Mutations in a minibinder against an SPW repeat-containing protein

The target is an SPW repeat-containing protein from Alphaproteobacteria.

Target sequence: MNIKLLCRINGVWVALNGLSAFIMPDMWFEMAGYTGSPAAYAAAQGFGVAAIALGLISWRSVDIAGEAINSYGQLFGIVWTLFILLTLYQMMTGLFTGPPAYFNLIAGLILASAFFYYSRKTE

Starting binder sequence: DIKKEKPLTSVAIIQITVLLNKAIFSLAIYIDKENDPDNSEEEKKKSKAAAEVMIVIIEAAQTIIEELEEYREELEEEEEA

Computed backbone of the complex, before any changes:
């Protein structure tokens, strides 16, 4: 495992999450115990587009970052940390519950930890 | 170095944009839960508080994006000079 492979994996993961929010936002609403409103549907699709774009950037960072690849990794680690904090808040307020919430939390913890660890390596 | 900072600033803008959109998505759900007559008064109160937190996050993210965009424009001007 190295920072470049991690950026490729992260790119696919983030893009798949974005795609799911764009194509099937009802899956996300069902996890929240909620029937989507038109506004919530549009908001899910907006998040989906943004996440797909970030996933593509993460995938492409391997080829375009050059000497800055570790700085890209640190930025990705920071973003995953922010999403972990948000996920924890939403679990506390009851928006995300059950196995999907735990899966997102664990995935975020793994990715954030990996980005901070491998972005400090120069070997 | 301007060549390294400009691409990093662009990546940062997109990362904050993802956070912004997640907060907007969450806000929409919390508002719907606040207005749902089938929800308990306690749940409605919690949803209202969470919506207010999302609004703060949205405003902060918008401000950060604007500041990053201004910084990126300054880098572009320095590159052309």
């Amino acid at each position: 495992m190295n920072i470049k492979l991690l950026c490729r994996i992260n790119g696919v993961w983030v893009a798949l999450n974005g795609l799911s929010a764009f194509i099937m936002p009802d899956m996300w609403f069902e996890m929240a115990g909620y029937t989507g409103s038109p506004a919530a549907y549009a908001a899910a699709q907006g998040f989906g587009v943004a996440a797909i774009a970030l996933g593509l950037i993460s995938w492409r960072s391997v080829d375009i970052a050059g000497e800055a690849i570790n700085s890209y990794g640190q930025l990705f680690g920071i973003v995953w940390t922010l999403f972990i904090l948000l996920t924890l808040y939403q679990m506390m307020t009851g928006l995300f519950t059950g196995p999907p919430a735990y899966f997102n939390l664990i995935a975020g913890l793994i990715l954030a930890s990996a980005f901070f660890y491998y972005s400090r390596k120069t070997e | 170095d301007i060549k390294k900072e400009k691409p990093l600033t662009s990546v940062a803008i997109i990362q904050i944009t993802v956070l912004l959109n997640k907060a907007i998505f969450s806000l929409a759900i919390y508002i719907d839960k606040e207005n749902d007559p089938d929800n308990s008064e306690e749940e409605k109160k919690k949803s209202k508080a969470a919506a207010e937190v999302m609004i703060v996050i949205i405003e902060a993210a918008q401000t950060i994006i604007e500041e990053l965009e201004e910084y990126r424009e300054e880098l572009e001007e320095e590159e052309e000079a």

All structures and binding effects described here are computed, and none has been measured.

The first mutant is I29M. Ile29, in the binder's first helix, lies against the target's Phe29, Tyr34 and Leu95. On this prediction, I29M would make binding stronger. Met29 keeps the same partners, and binder Ala50 gains contact with target Thr93. The flexible, unbranched methionine may fit this hydrophobic patch more easily. This mutant becomes the current lead.

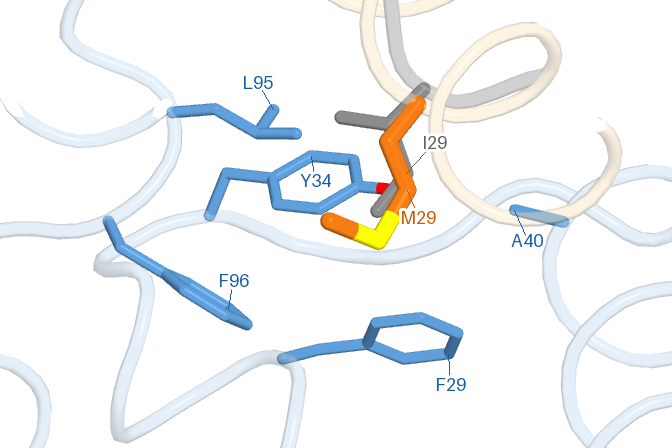
I29M near target Phe29, Tyr34 and Leu95, with the old side chain in gray, the new one in orange and target residues in blue. The close-ups each come from a single predicted structure, whose polar contacts are dashed; the discussion ignores those that don't recur across predictions.

K46Y changes a lysine in the binder's second helix that rests against target Thr93. With K46Y applied, predicted binding is reduced. Tyr46 finds no lasting partner, and binder Asp32 loses its hydrogen bond to target Tyr34, although binder Lys33 gains contacts. The rigid ring perhaps cannot follow the lysine's path. Lys46 stays.

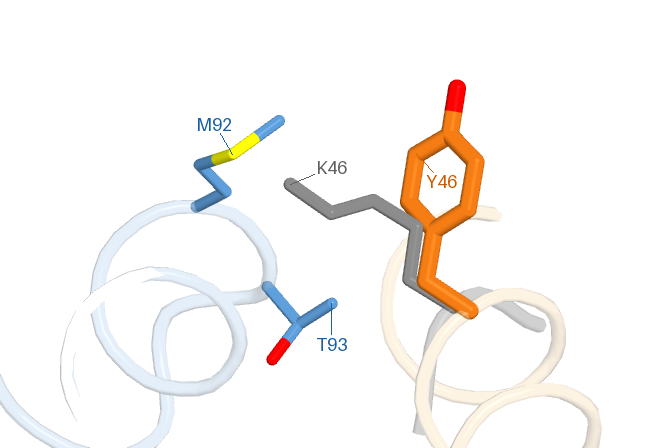
K46Y beside target Met92 and Thr93.

V18I/F25V alters the first helix, where Val18 touches target Phe47, Ala50 and Leu54, and Phe25 touches target Phe29, Ala43, Ala44 and Phe47. Predicted binding falls far below that of the current lead. No reliable bound arrangement emerges, and the pair is dropped. Losing the large ring at 25 is a plausible cause, but neither mutation is tested alone.

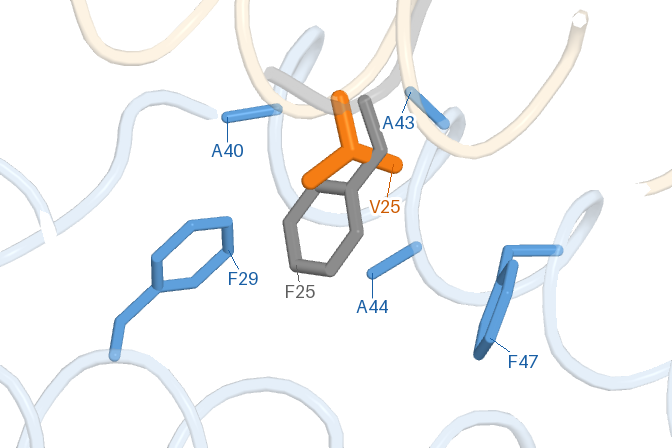
F25V among target Phe29, Ala43, Ala44 and Phe47.

L8F/V18F replaces binder Leu8, which touches target Ser71, Tyr72 and Leu75, along with Val18. Predicted binding after L8F/V18F is about unchanged. Phe8 keeps those partners and adds a backbone hydrogen bond to Tyr72, while Phe18 meets target Phe47, Ala51, Leu54 and Phe83. There seems to be room for the rings but no net benefit, and the current lead stands.

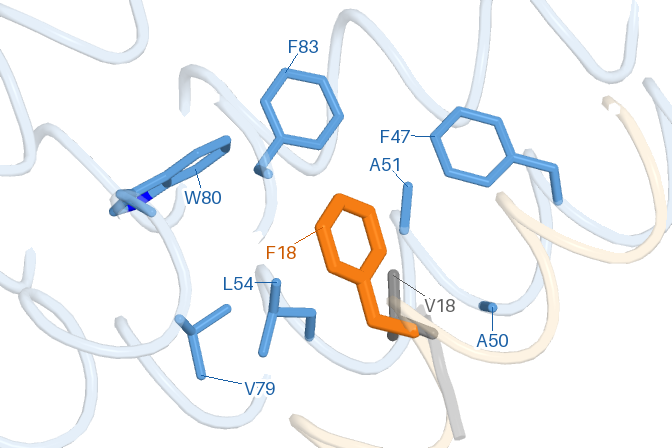
V18F with target Phe47, Ala51, Leu54 and Phe83.

L8W/Q15I changes Leu8 again, together with binder Gln15, which lies against target Leu54, Leu75, Phe76 and Val79. If these mutations are made, binding is expected to be poorer. Trp8 only grazes Tyr72, Ile15 retains just Leu75 and Val79, and the salt bridge from binder Lys4 to target Glu67 disappears. Either new side chain may be the wrong shape for its site, and neither is kept.

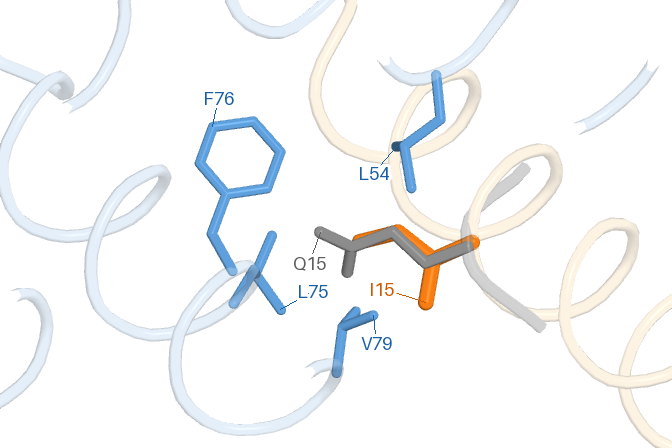
Q15I with target Leu54, Leu75, Phe76 and Val79.

P7D replaces a first-helix proline that only brushes target Tyr72. Incorporating P7D is predicted to boost affinity. Asp7 is just as peripheral, and although binder Val11 gains target Leu75, the Lys4 salt bridge is lost. The contacts explain little, but aspartate may suit this early stretch of helix better than proline. P7D joins the current lead.

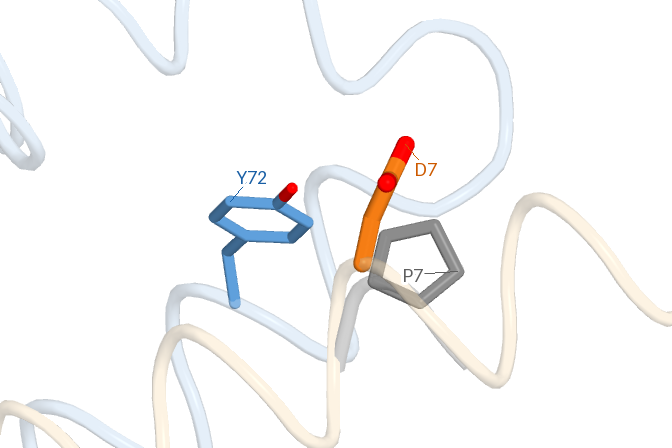
P7D next to target Tyr72.

In V11A/N21L, binder Val11 starts out against target Ile57, Tyr72 and Leu75, and binder Asn21 against target Gly46, Phe47 and Ala50. On this prediction, the pair would make binding much weaker. Ala11 keeps only Tyr72, Leu21 keeps only Phe47, and binder Phe25 loses target Trp28. Leucine may sit poorly on the shallow glycine and alanine surface, though this mutant cannot separate the two mutations. It is set aside.

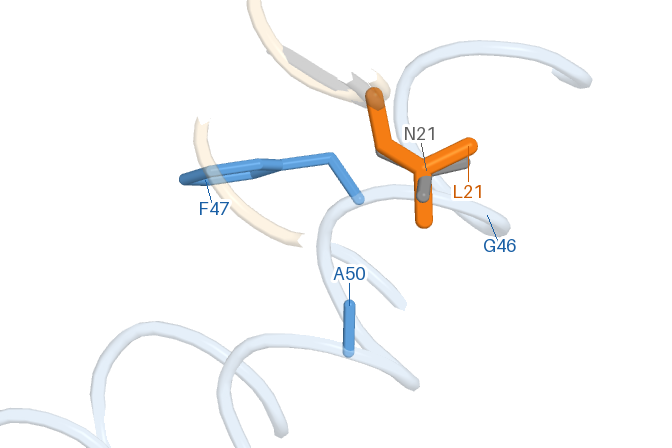
N21L facing target Gly46, Phe47 and Ala50.

Q15P replaces binder Gln15, which in the current lead touches target Leu54, Leu75 and Val79. With Q15P applied, modelled binding is sharply reduced. Pro15 has the same partners, but binder Val11 loses target Leu75 and binder Val18 loses target Phe83. Proline cannot donate a backbone hydrogen bond and probably distorts the helix. The mutation is discarded.

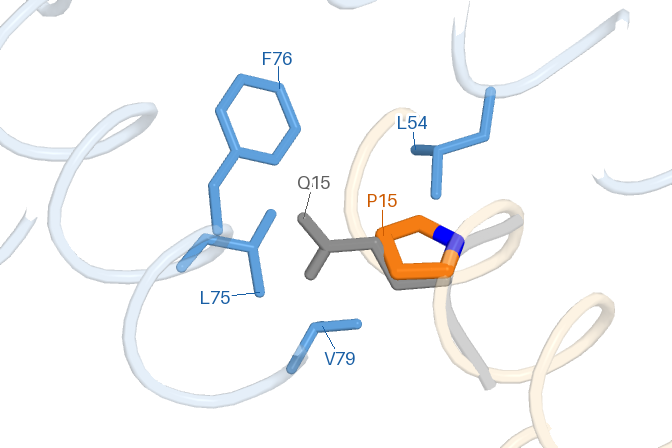
Q15P with target Leu54, Leu75, Phe76 and Val79.

L8K/Q15E/V53I changes binder Leu8 and Gln15, both near target Leu75, and second-helix Val53, which touches target Tyr89. Predicted binding is down against the current lead. Lys8 holds only Tyr72, Glu15 adds contact with target Phe76, including a hydrogen bond to its backbone, and Ile53 still meets Tyr89. Putting charges on a mostly hydrophobic surface may be the cost. None of the three is retained.

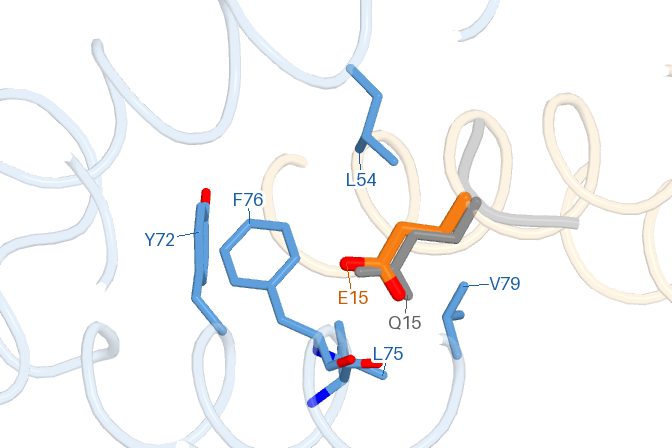
Q15E with target Leu54, Tyr72, Leu75, Phe76 and Val79.

L19A/Y30F/A50P spans both binder helices. Leu19 lightly touches target Leu82, Phe83 and Leu86, Tyr30 hydrogen-bonds to target Thr93 and lies against Leu95, and binder Ala50 meets target Tyr89 and Thr93. Predicted binding after these mutations is greatly reduced. The model finds no dependable placement for the binder, and the mutant is dropped. The smaller side chain, the missing hydroxyl and a proline within a helix could each contribute.

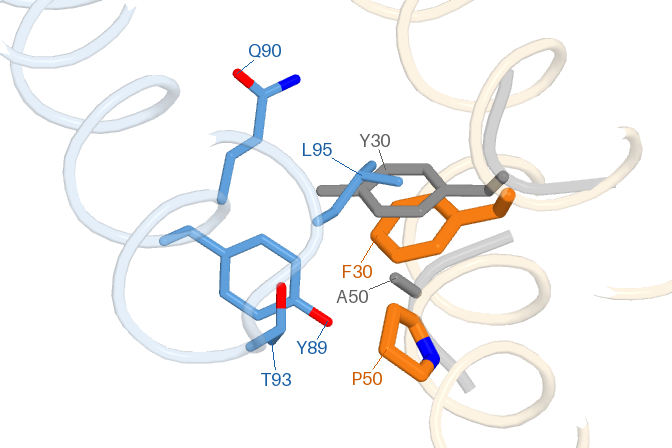
Y30F and A50P near target Tyr89, Gln90, Thr93 and Leu95.

Q15A/L19F changes binder Gln15, against target Leu54, Leu75 and Val79, and the loosely engaged Leu19 one turn along. If both are made, binding is expected to be better. Ala15 makes only slight contact, while Phe19 settles against target Leu82, Phe83 and Leu86, and binder Ala12 reaches target Leu75. The ring plausibly fills space that leucine leaves open, and removing a polar group at 15 may also help. Both enter the current lead.

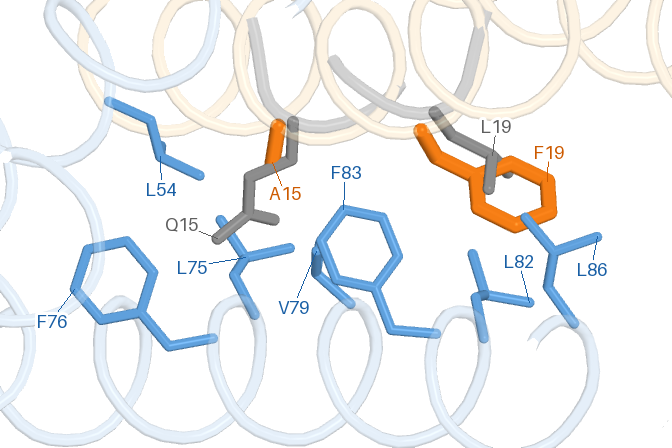
L19F and Q15A with target Leu54, Val79, Leu82, Phe83 and Leu86.

F19L/D32F reverses the change at 19 and replaces binder Asp32, which hydrogen-bonds to target Tyr34 and to the side chain and backbone of Ser37. Incorporating the pair is predicted to reduce affinity greatly. Leu19 reaches only Leu82, and Phe32 trades the hydrogen bonds for contact with target Thr35. Both the thinner packing and the lost polar link to the loop may matter. Phe19 and Asp32 stay.

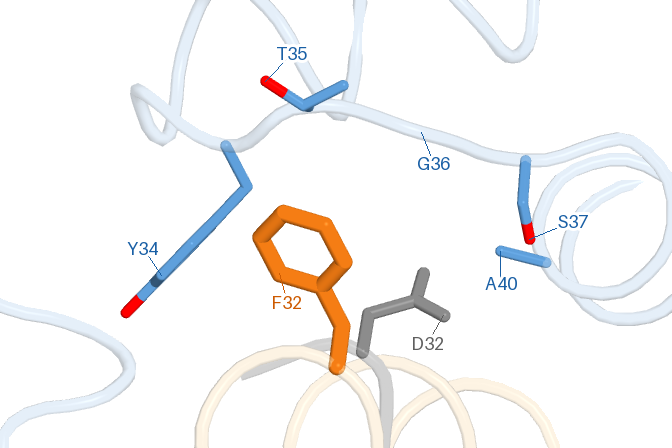
D32F beside target Tyr34, Thr35, Gly36 and Ser37.

V11A/V18A/S26D alters three first-helix residues. Val11 touches target Ile57, Tyr72, Leu75 and Phe76, Val18 touches target Phe47, Ala50, Ala51, Leu54 and Phe83, and Ser26 hydrogen-bonds to target Gln90. On this prediction, the combination would make binding stronger. Ala11 retains only Tyr72 and Ala18 only Ala50 and Leu54, but binder Ile14 gains target Ala53 and binder Ala15 gains Leu75. Asp26 keeps the hydrogen bond and also lies against Gln90 and target Leu95. Small, helix-favoring alanines may let the helix sit closer, though no single mutation can be credited. All three are carried forward, and V11A's presence here casts more suspicion on N21L in the earlier pair.

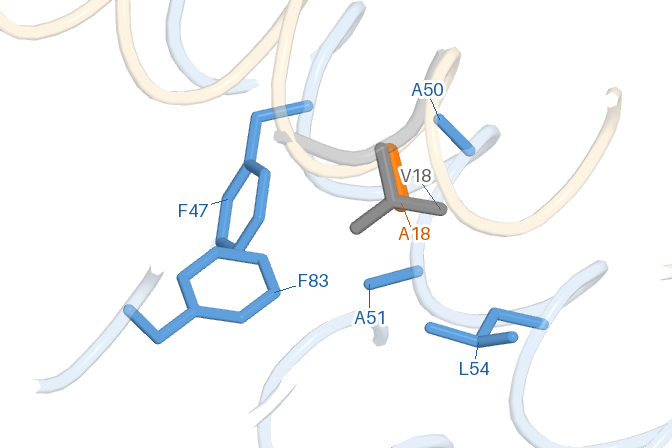
V18A with target Phe47, Ala50, Ala51, Leu54 and Phe83.

K4Q/F25W replaces binder Lys4, now hydrogen-bonded to the backbone of target Ile64, and binder Phe25, set among target Trp28, Phe29, Ala43, Ala44 and Phe47. With both applied, predicted binding is roughly maintained. Gln4 bonds to the backbone of target Ala65 instead, and Trp25 adds target Ala21. Binder Lys33 and Ala50 lose target Leu95 and Thr93 respectively, which may offset the gain. The current lead is unchanged.

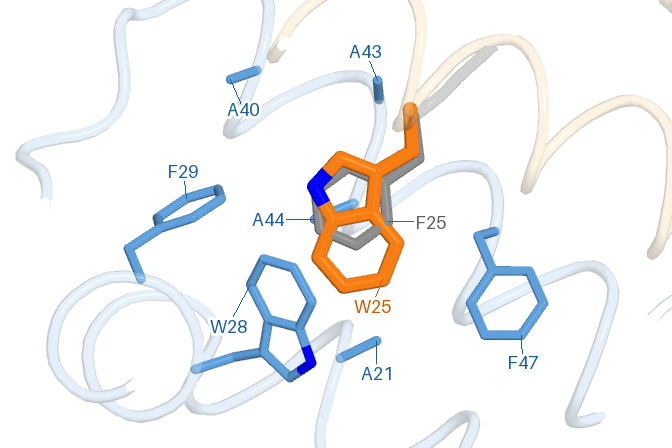
F25W with target Ala21, Trp28, Phe29 and Phe47.

F25W alone replaces the same ring while leaving Lys4 in place. Predicted binding is about level with the current lead. Trp25 again reaches Ala21, with the same losses elsewhere. The pocket appears to accept either aromatic residue, and the comparison suggests that K4Q matters little. Phe25 is kept.

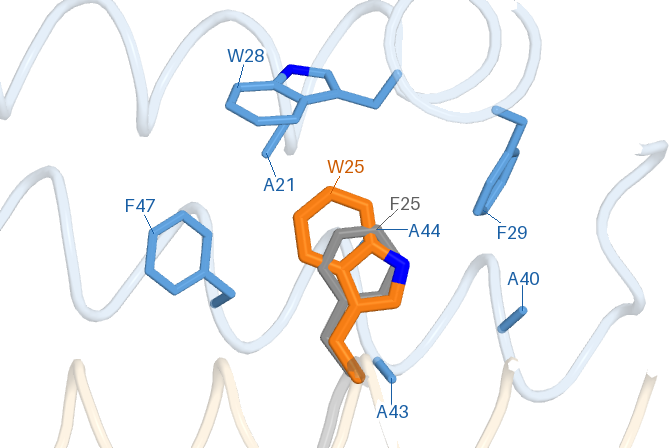
F25W among target Ala21, Trp28, Phe29, Ala43, Ala44 and Phe47.

I14T changes a first-helix isoleucine lying against target Ala53, Leu54 and Ile57. Predicted binding after I14T is essentially unchanged. Thr14 keeps these partners, perhaps because it has a similar branched shape, and binder Lys33 shifts its hydrogen bond from the backbone of target Gly94 to that of Ala32. Ile14 stays.

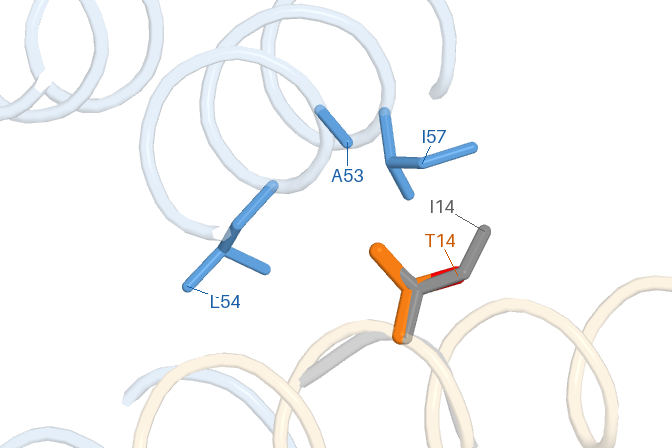
I14T against target Ala53, Leu54 and Ile57.

The best design overall carries P7D/V11A/Q15A/V18A/L19F/S26D/I29M. It is predicted to bind far better than the starting binder, with a confidently modelled interface.

Final binder sequence: DIKKEKDLTSAAIIAITAFLNKAIFDLAMYIDKENDPDNSEEEKKKSKAAAEVMIVIIEAAQTIIEELEEYREELEEEEEA

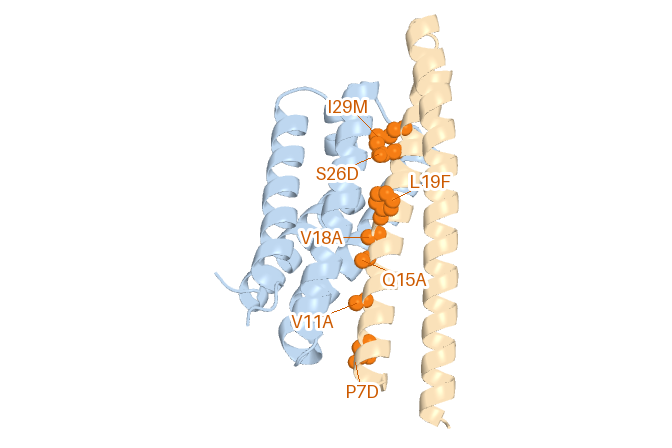
The final complex, with the target in pale blue, the binder in pale orange and side chains that differ from the start as orange spheres.

For this target, the predictions favor an unbroken first helix with a largely hydrophobic face. On the binder, they favor phenylalanine at 19 against target Leu82, Phe83 and Leu86, an aromatic ring at 25 near target Phe29 and Phe47, and methionine at 29. Alanines at 11, 15 and 18 do well in combination with the other changes, so more bulk or more contacts need not help. Position 8 accepts leucine or phenylalanine, and 14 accepts isoleucine or threonine. The best design keeps Asn21 against target Gly46 and uses Asp26, Tyr30 and Asp32 to hydrogen-bond with target Gln90, Thr93 and Ser37, while binder Ala50, Val53 and Met54 on the second helix cover target Tyr89.

The predictions argue against proline at 15 and tyrosine at 46, and prefer aspartate to proline at 7. With less certainty, because these were tried only in combinations, they also disfavor tryptophan or lysine at 8, isoleucine or glutamate at 15, smaller side chains at 19 or 25, leucine at 21, proline at 50, and removing the hydrogen-bonding groups at 30 and 32.